# Nanobody variants against a Clostridium RNA polymerase sigma-70 region 2 domain-containing protein

Target sequence: MLENINEQVMIIKNDKERVSLFINEYKQFIIAYCNKSLKRYIDINNDDEYSIALMAFYESIKSYDISKGSFFSYAQRVIKFRLIDYYRKNKTLLNEKSIEEDKENKDKFF

Starting nanobody, numbered sequentially along the chain: QVQLQESGGGLVQAGGSLRLSCAASGNSSDLHFLGWYRQAPGKEREFVAAITFDRFEAYADSVKGRFTISRDNAKNTVYLQMNSLKPEDTAVYYCASSYIVYWGQGTQVTVSS

Here is the predicted structure of the unmutated complex.
Amino acid sequence: MLENINEQVMIIKNDKERVSLFINEYKQFIIAYCNKSLKRYIDINNDDEYSIALMAFYESIKSYDISKGSFFSYAQRVIKFRLIDYYRKNKTLLNEKSIEEDKENKDKFF
Amino acid sequence: QVQLQESGGGLVQAGGSLRLSCAASGNSSDLHFLGWYRQAPGKEREFVAAITFDRFEAYADSVKGRFTISRDNAKNTVYLQMNSLKPEDTAVYYCASSYIVYWGQGTQVTVSS
């Protein structure tokens, strides 16, 4: 039951306290996705990318519905979009080759 | 466009408190997420706290429990209450909008030991 994340997100999305607990529980997913996308370990206290990913994850919870597919796949797409947009506008020290496009097998999540 | 103006910085003794304000103006869609970032001399900019229009709050681990972010949506103003300040909190504090696209000019916080 709790492993049905899609349903859990639909239940909690309008309850700020439950959303906060959910985000804290999946903080390592957010960090892991950033590390994979940037091909480096981020420092959650020092990197703009973490704050962007966190806000994008929150955005994903609020905007999610079943038509979006699996929640985590949807959230990864939103995070990726926001990171790419941030890089294009701010020209940060992001590793440009870390955005997952090298090989087809690397584009699959979940 | 978005304009952000920070205020409330200053010099404070370790263990003390300061309250920062960020007055924001511009397109409301660009003000949905507002946050505080900081940069100490010779260091990279780091995330401090962020808050959404519907008041979801996020904090860096280094400030959690000591800092509280809040916002007044009628005034488009975001506040950072900083308690139990440490010398390591010394930095220029910047207000930033939606996904760090717009920045303020910064306000200096100096915590003496």

Nothing was measured in the laboratory: all structures were predicted, and each effect was judged from the computed interface.

## 1. Positions 52 and 54

The first mutant carried two CDR2 swaps, T to W at position 52 and D to Q at position 54. The starting design, the initial baseline, had no reliable placement on the target and thus no assignable contacts. The mutant came out behind in the prediction. It also lacked a reliable placement, leaving the cause unknown.

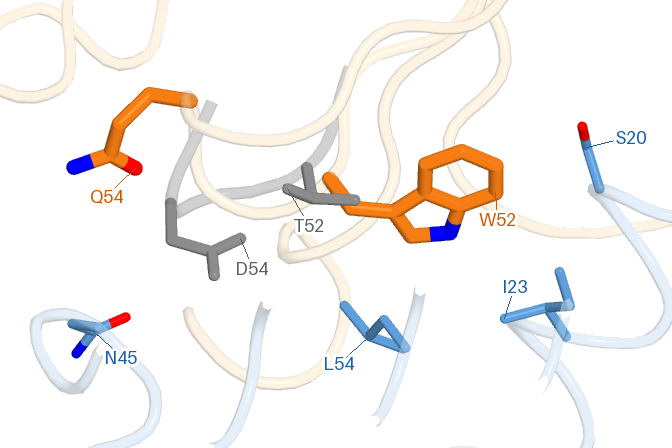
T to W at position 52 and D to Q at position 54, with old side chains gray, new ones orange and target S20, I23, N45 and L54 blue, the old binder overlaid on the new pose. In every panel, a dashed line is a polar contact in that particular model; the text goes by what most predictions agree on, which may be fewer bonds.

## 2. Positions 50 and 52

A to Y at position 50 was paired with T to E at position 52, both CDR2 sites without known partners. The prediction put this pair behind the baseline. No dependable complex emerged to explain why.

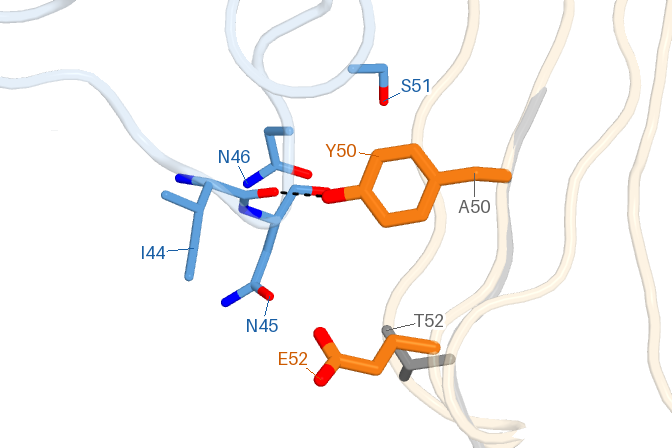
A to Y at position 50 and T to E at position 52 near target N45, N46 and S51, the old binder overlaid on the new pose.

## 3. Position 100

In CDR3, I to S at position 100 replaced a residue whose contacts were undefined. This mutant came out behind. Its pose was uncertain, although the loss of a hydrophobic side chain may have mattered.

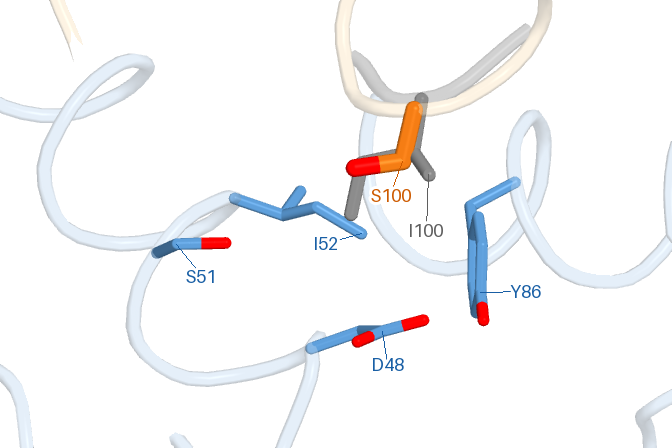
I to S at position 100 near target D48, S51, I52 and Y86.

## 4. Position 99

Y to F at position 99 removed the hydroxyl from a CDR3 tyrosine with no established partners. The result trailed the baseline, and the model was too uncertain to supply a reason.

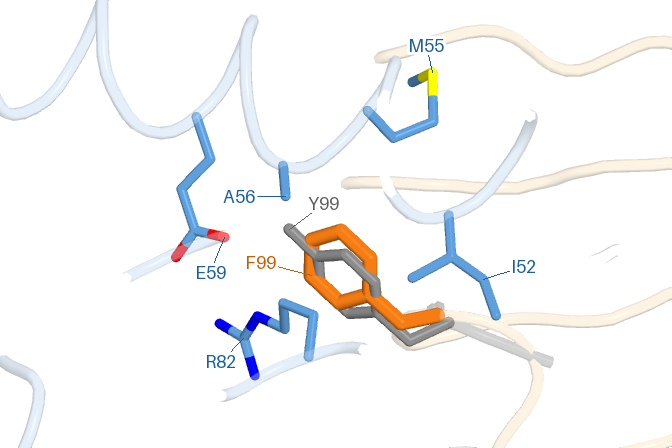
Y to F at position 99 near target I52, M55, A56, E59 and R82.

## 5. Position 52

T to K at position 52 put a long, positive side chain at a site with unresolved contacts. It fell behind in the prediction, again without an interpretable pose.

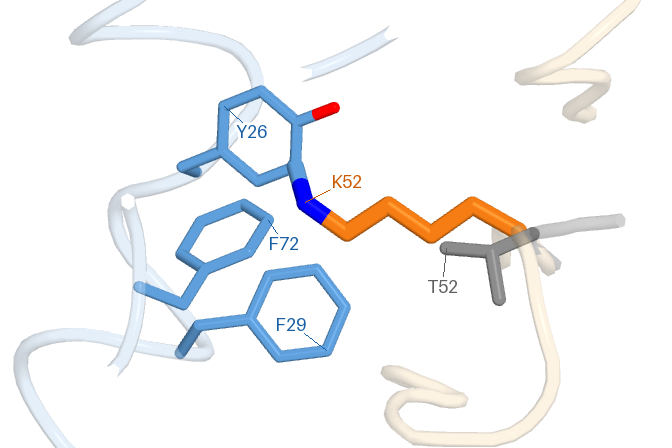
T to K at position 52 near target Y26, F29 and F72, the old binder overlaid on the new pose.

## 6. Position 100

I to L at position 100 exchanged isoleucine, still without assigned contacts, for its isomer. The mutant came out ahead and became the baseline. The nanobody now had a credible pose, with its L100 against target D48, I52 and M55. Leucine is similarly hydrophobic but branches farther from the backbone, which probably suited this helical surface.

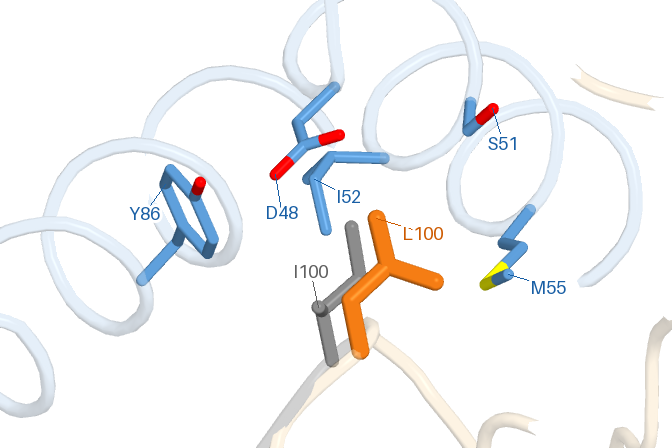
I to L at position 100 near target D48, I52, M55 and Y86.

## 7. Position 52

T to S at position 52 removed a methyl group from a residue resting on target Y58. This swap came out far ahead and was carried forward. Binder S52 kept that packing and hydrogen-bonded to the same tyrosine. Elsewhere, binder F47 and L100 gained contact with target S51 and Y86, respectively, while binder E44 and F56 lost contact with target N46 and V19. The smaller side chain may have let the loop settle more favorably.

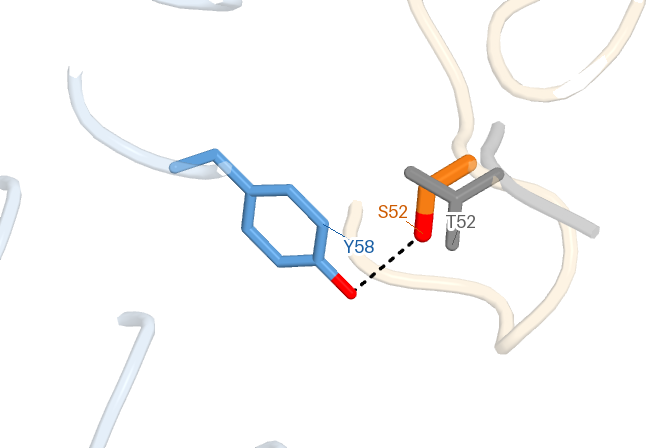
T to S at position 52 beside target Y58.

## 8. Position 100

L to F at position 100 enlarged a side chain lying against target D48, I52 and Y86. The prediction placed the mutant far behind. It no longer docked reliably, suggesting that a rigid ring fitted poorly where leucine had sat.

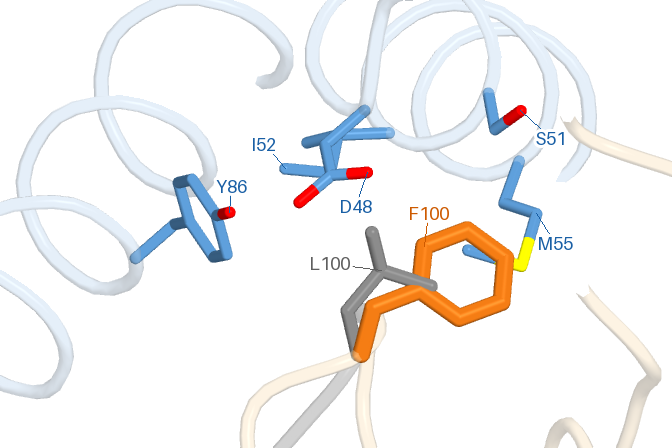
L to F at position 100 near target D48, I52, M55 and Y86.

## 9. Position 52

S to I at position 52 replaced the serine that touched and hydrogen-bonded to target Y58. This mutant finished far behind, with no trustworthy pose. Together with the threonine and lysine results, this suggested a need for a small residue, perhaps a polar one.

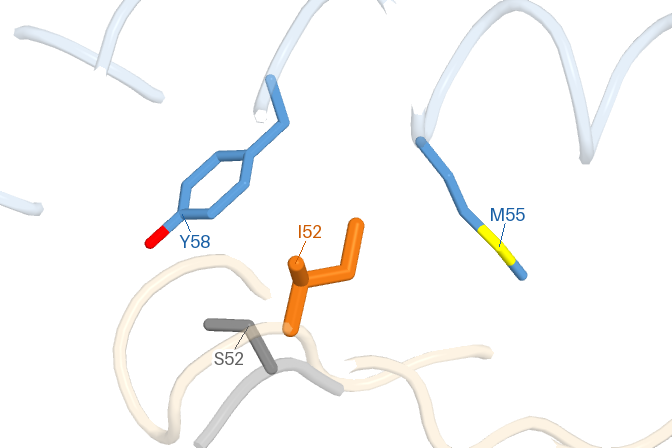
S to I at position 52 near target M55 and Y58, the mutant overlaid on the earlier pose.

## 10. Positions 58 and 101

A to L at position 58, in CDR2, accompanied V to R at position 101, in CDR3. The old residues only grazed target L54 and K89, respectively. The pair came out ahead, and both swaps entered the baseline.

Binder L58 packed against target L54, and binder R101 formed a salt bridge with target D85. Binder D54 and F56 also reached target K16, and binder E44 regained target N46, while binder S52 lost its packing against target Y58. The longer side chains plausibly added hydrophobic contact and charge pairing, but neither swap was tested alone.

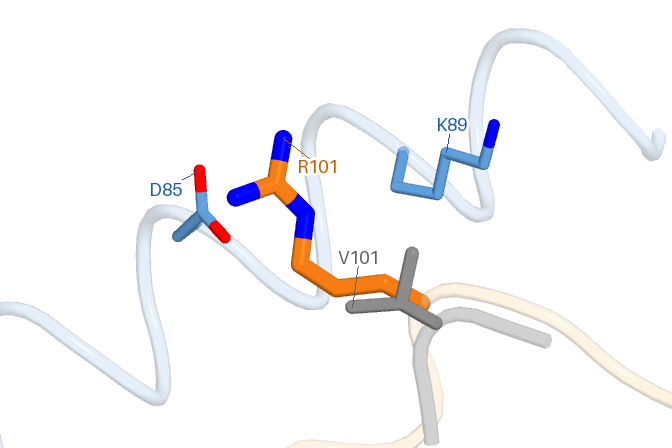
V to R at position 101 near target D85 and K89.

## 11. Positions 99 and 102

This CDR3 mutant combined Y to N at position 99 with Y to S at position 102. Binder Y99 had packed against target I52, M55, A56 and R82, and hydrogen-bonded to target E59 and the backbone of M55 and A56. Binder Y102 had only brushed target K89.

The mutant came out about level, and the baseline was retained. Binder N99 made only marginal contact with target D85, Y86 and N90, and binder S102 had no persistent partner. Among other shifts, binder R45 gained a backbone hydrogen bond with target N46. The contacts did not explain why losing so much packing was tolerated.

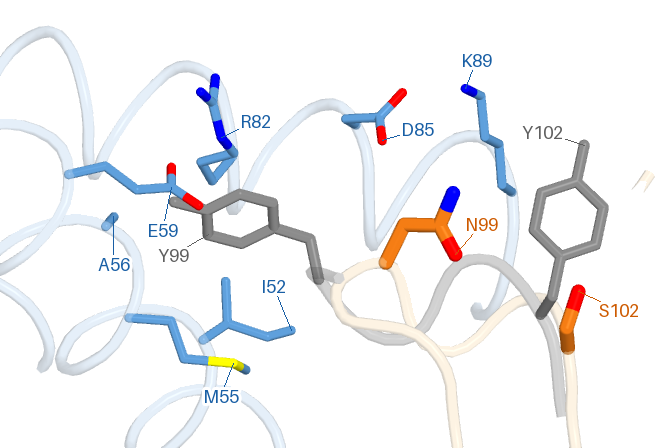
Y to N at position 99 and Y to S at position 102 near target M55, E59, R82, D85 and K89.

## 12. Position 54

The swap was D to V at position 54. The aspartate had made a salt bridge with target K62, a hydrogen bond with target Y58 and a backbone hydrogen bond with target K16. Valine left the design far behind in the prediction. The pose became uncertain, plausibly because a nonpolar side chain could neither pair with lysine nor accept a hydrogen bond.

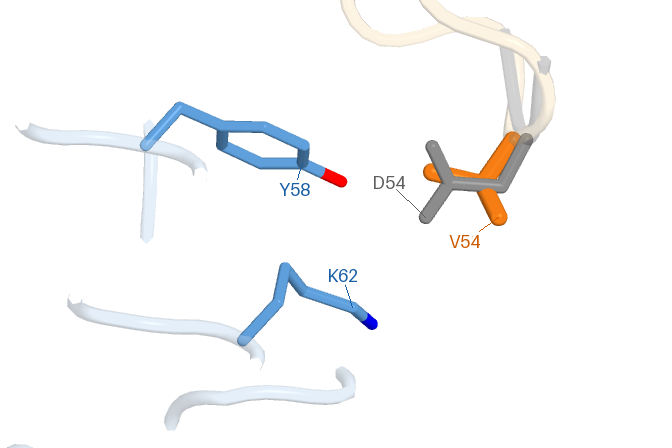
D to V at position 54 near target Y58 and K62, the mutant overlaid on the earlier pose.

## 13. Positions 54 and 56

D to H at position 54 came with F to M at position 56. The aspartate had bonded to target K16, Y58 and K62, and the phenylalanine had lain against target K16, V19, S20, I23 and Y58. The mutant came out far behind and could not be placed reliably. The lost charge, the lost phenyl ring or both may have been responsible.

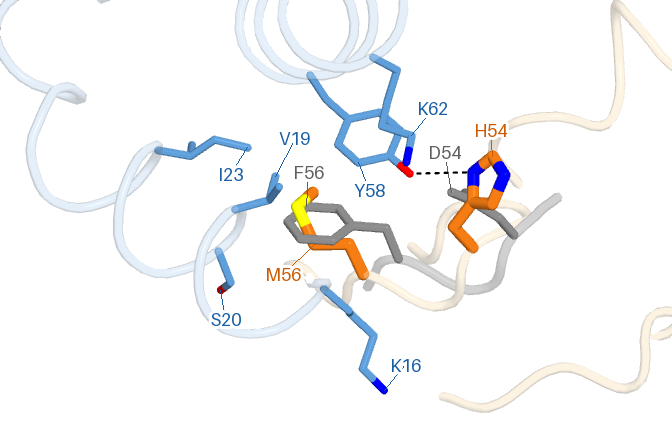
D to H at position 54 and F to M at position 56 near target K16, V19, I23, Y58 and K62.

## 14. Position 54

D to Q at position 54, now alone, replaced the partner of target K16, Y58 and K62 with a longer, neutral amide. It ended far behind the baseline, without a dependable pose. Polarity alone apparently could not substitute for aspartate's charge and short reach.

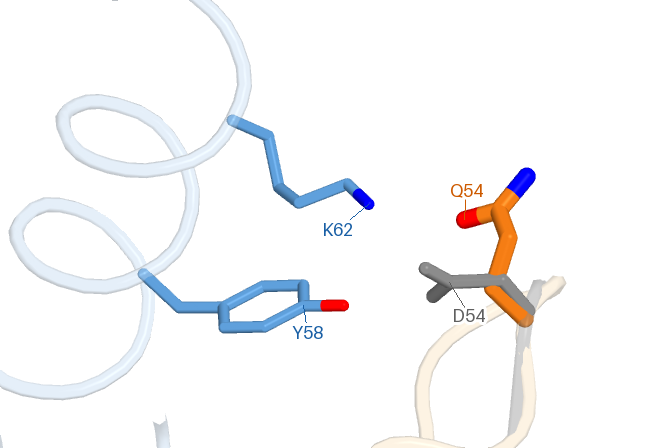
D to Q at position 54 near target Y58 and K62, the mutant overlaid on the earlier pose.

## 15. Positions 54 and 55

D to W at position 54 was combined with R to E at position 55. The aspartate had engaged target K16, Y58 and K62, whereas the arginine scarcely reached K16. The prediction put the mutant far behind. Binder W54 lay against target K62, binder E55 skimmed target K16, and binder S52 packed against and hydrogen-bonded to target Y58. These contacts probably could not replace the aspartate's bonds, though the neighboring charge reversal may have contributed.

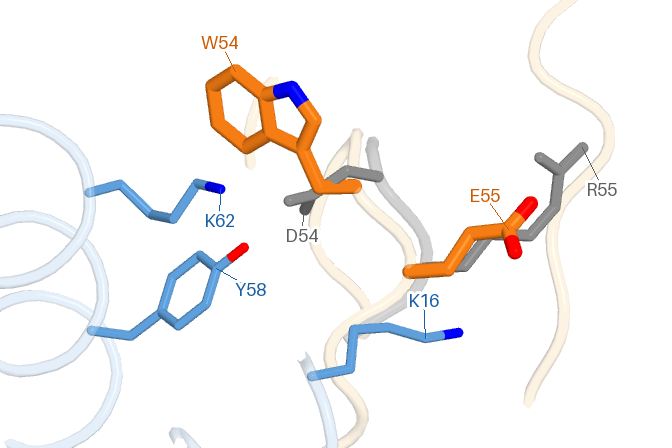
D to W at position 54 and R to E at position 55 near target K16, Y58 and K62.

## 16. Position 32

H to S at position 32 altered a CDR1 residue with no lasting target contact. The prediction was essentially unchanged, and the swap was not kept. Serine found no partner either, which likely explained the tolerance.

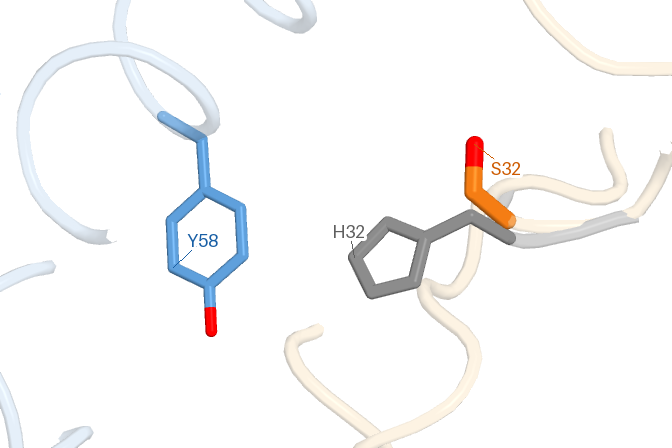
H to S at position 32, shown with target Y58.

## 17. Position 53

F to D at position 53 added a charge at a CDR2 site that did not consistently touch the target. The mutant roughly tied with the baseline, which stayed in place. Binder D53 also remained unengaged, although its neighbor D54 gained packing against target Y58. The side chain at position 53 seemed to matter little.

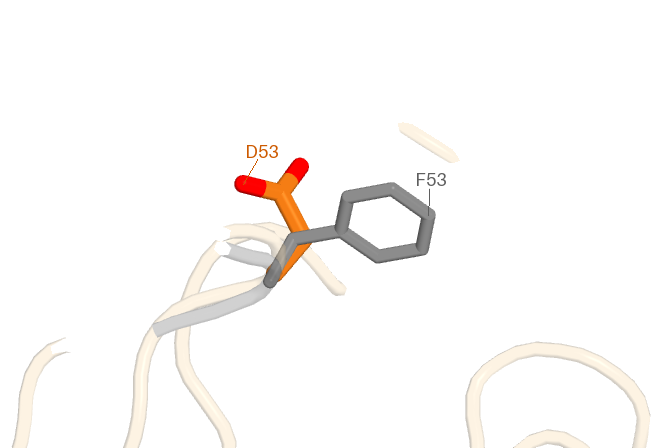
F to D at position 53, with no target residue near enough to draw.

## 18. Positions 33 and 100

F to Y at position 33, in CDR1, was paired with L to H at position 100. The phenylalanine had contacted target M55 and Y58, and the leucine target D48, I52 and Y86. This mutant came out far behind.

Both new residues kept those partners and added hydrogen bonds, binder Y33 to the backbone of target M55 and binder H100 to target S51. Binder E44 also approached the like-charged target D43. Burying polar groups may have cost more than the new bonds returned, but the contacts gave no clear explanation and neither swap was isolated.

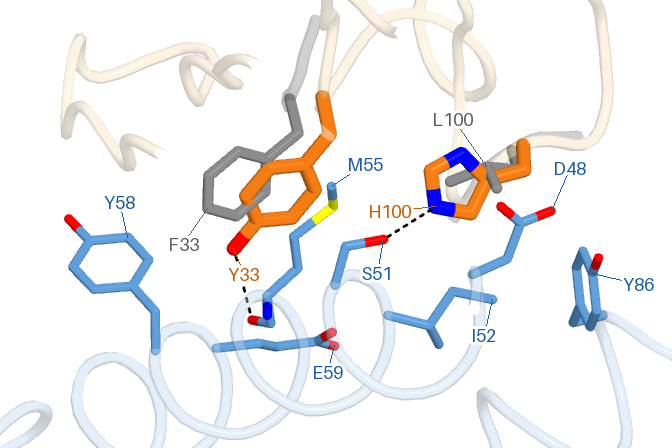
F to Y at position 33 and L to H at position 100 near target S51, I52, M55, Y58 and Y86.

## 19. Positions 50 and 54

A to D at position 50 accompanied D to I at position 54. The alanine had lightly touched target M55, and the aspartate had bonded to target K16, Y58 and K62. The design dropped far behind and lost its defined pose. This matched the other replacements of binder D54, although a charge near target M55 may also have hurt.

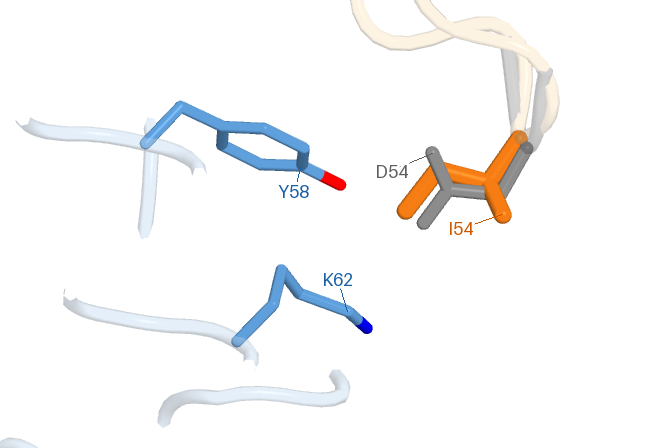
D to I at position 54 near target Y58 and K62, the mutant overlaid on the earlier pose.

## Final design and target preferences

Mutant 10 was the best design, far ahead of the start in the prediction and with a confidently modelled interface. It carried T to S at position 52, A to L at position 58, I to L at position 100 and V to R at position 101.

Final sequence: QVQLQESGGGLVQAGGSLRLSCAASGNSSDLHFLGWYRQAPGKEREFVAAISFDRFELYADSVKGRFTISRDNAKNTVYLQMNSLKPEDTAVYYCASSYLRYWGQGTQVTVSS

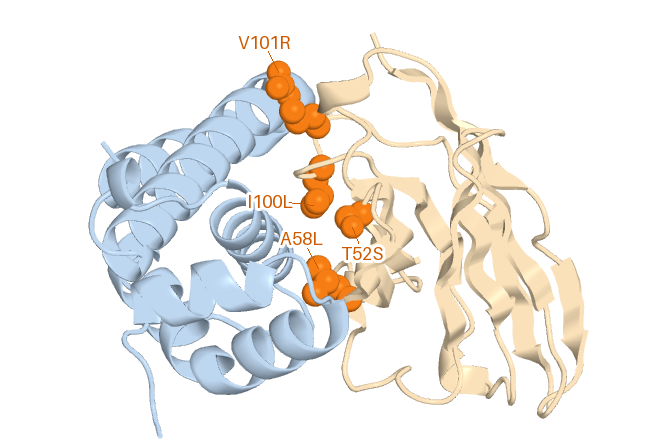
The final complex, with the target pale blue, the binder pale orange and side chains that differ from the start as orange spheres.

The predictions favored a binder with a small serine at position 52, aspartate at 54 to engage target Y58 and K62, and leucine at 100 against target D48, I52 and Y86. Leucine at 58 and arginine at 101, facing target L54 and D85, were favored as a pair.

Binder F33 and F56 supplied aromatic packing around target Y58. In the framework, binder Y37 and F47 met target S51, while binder R45 and D61 formed salt bridges with target D48 and K27. None of these was varied alone. Binder Y99 made extensive contacts, but the evidence for its importance was mixed, and positions 32 and 53 tolerated the swaps tried.

The predictions disfavored larger residues at binder position 52, serine or ring-bearing residues at 100, and every mutant that gave up the aspartate at 54.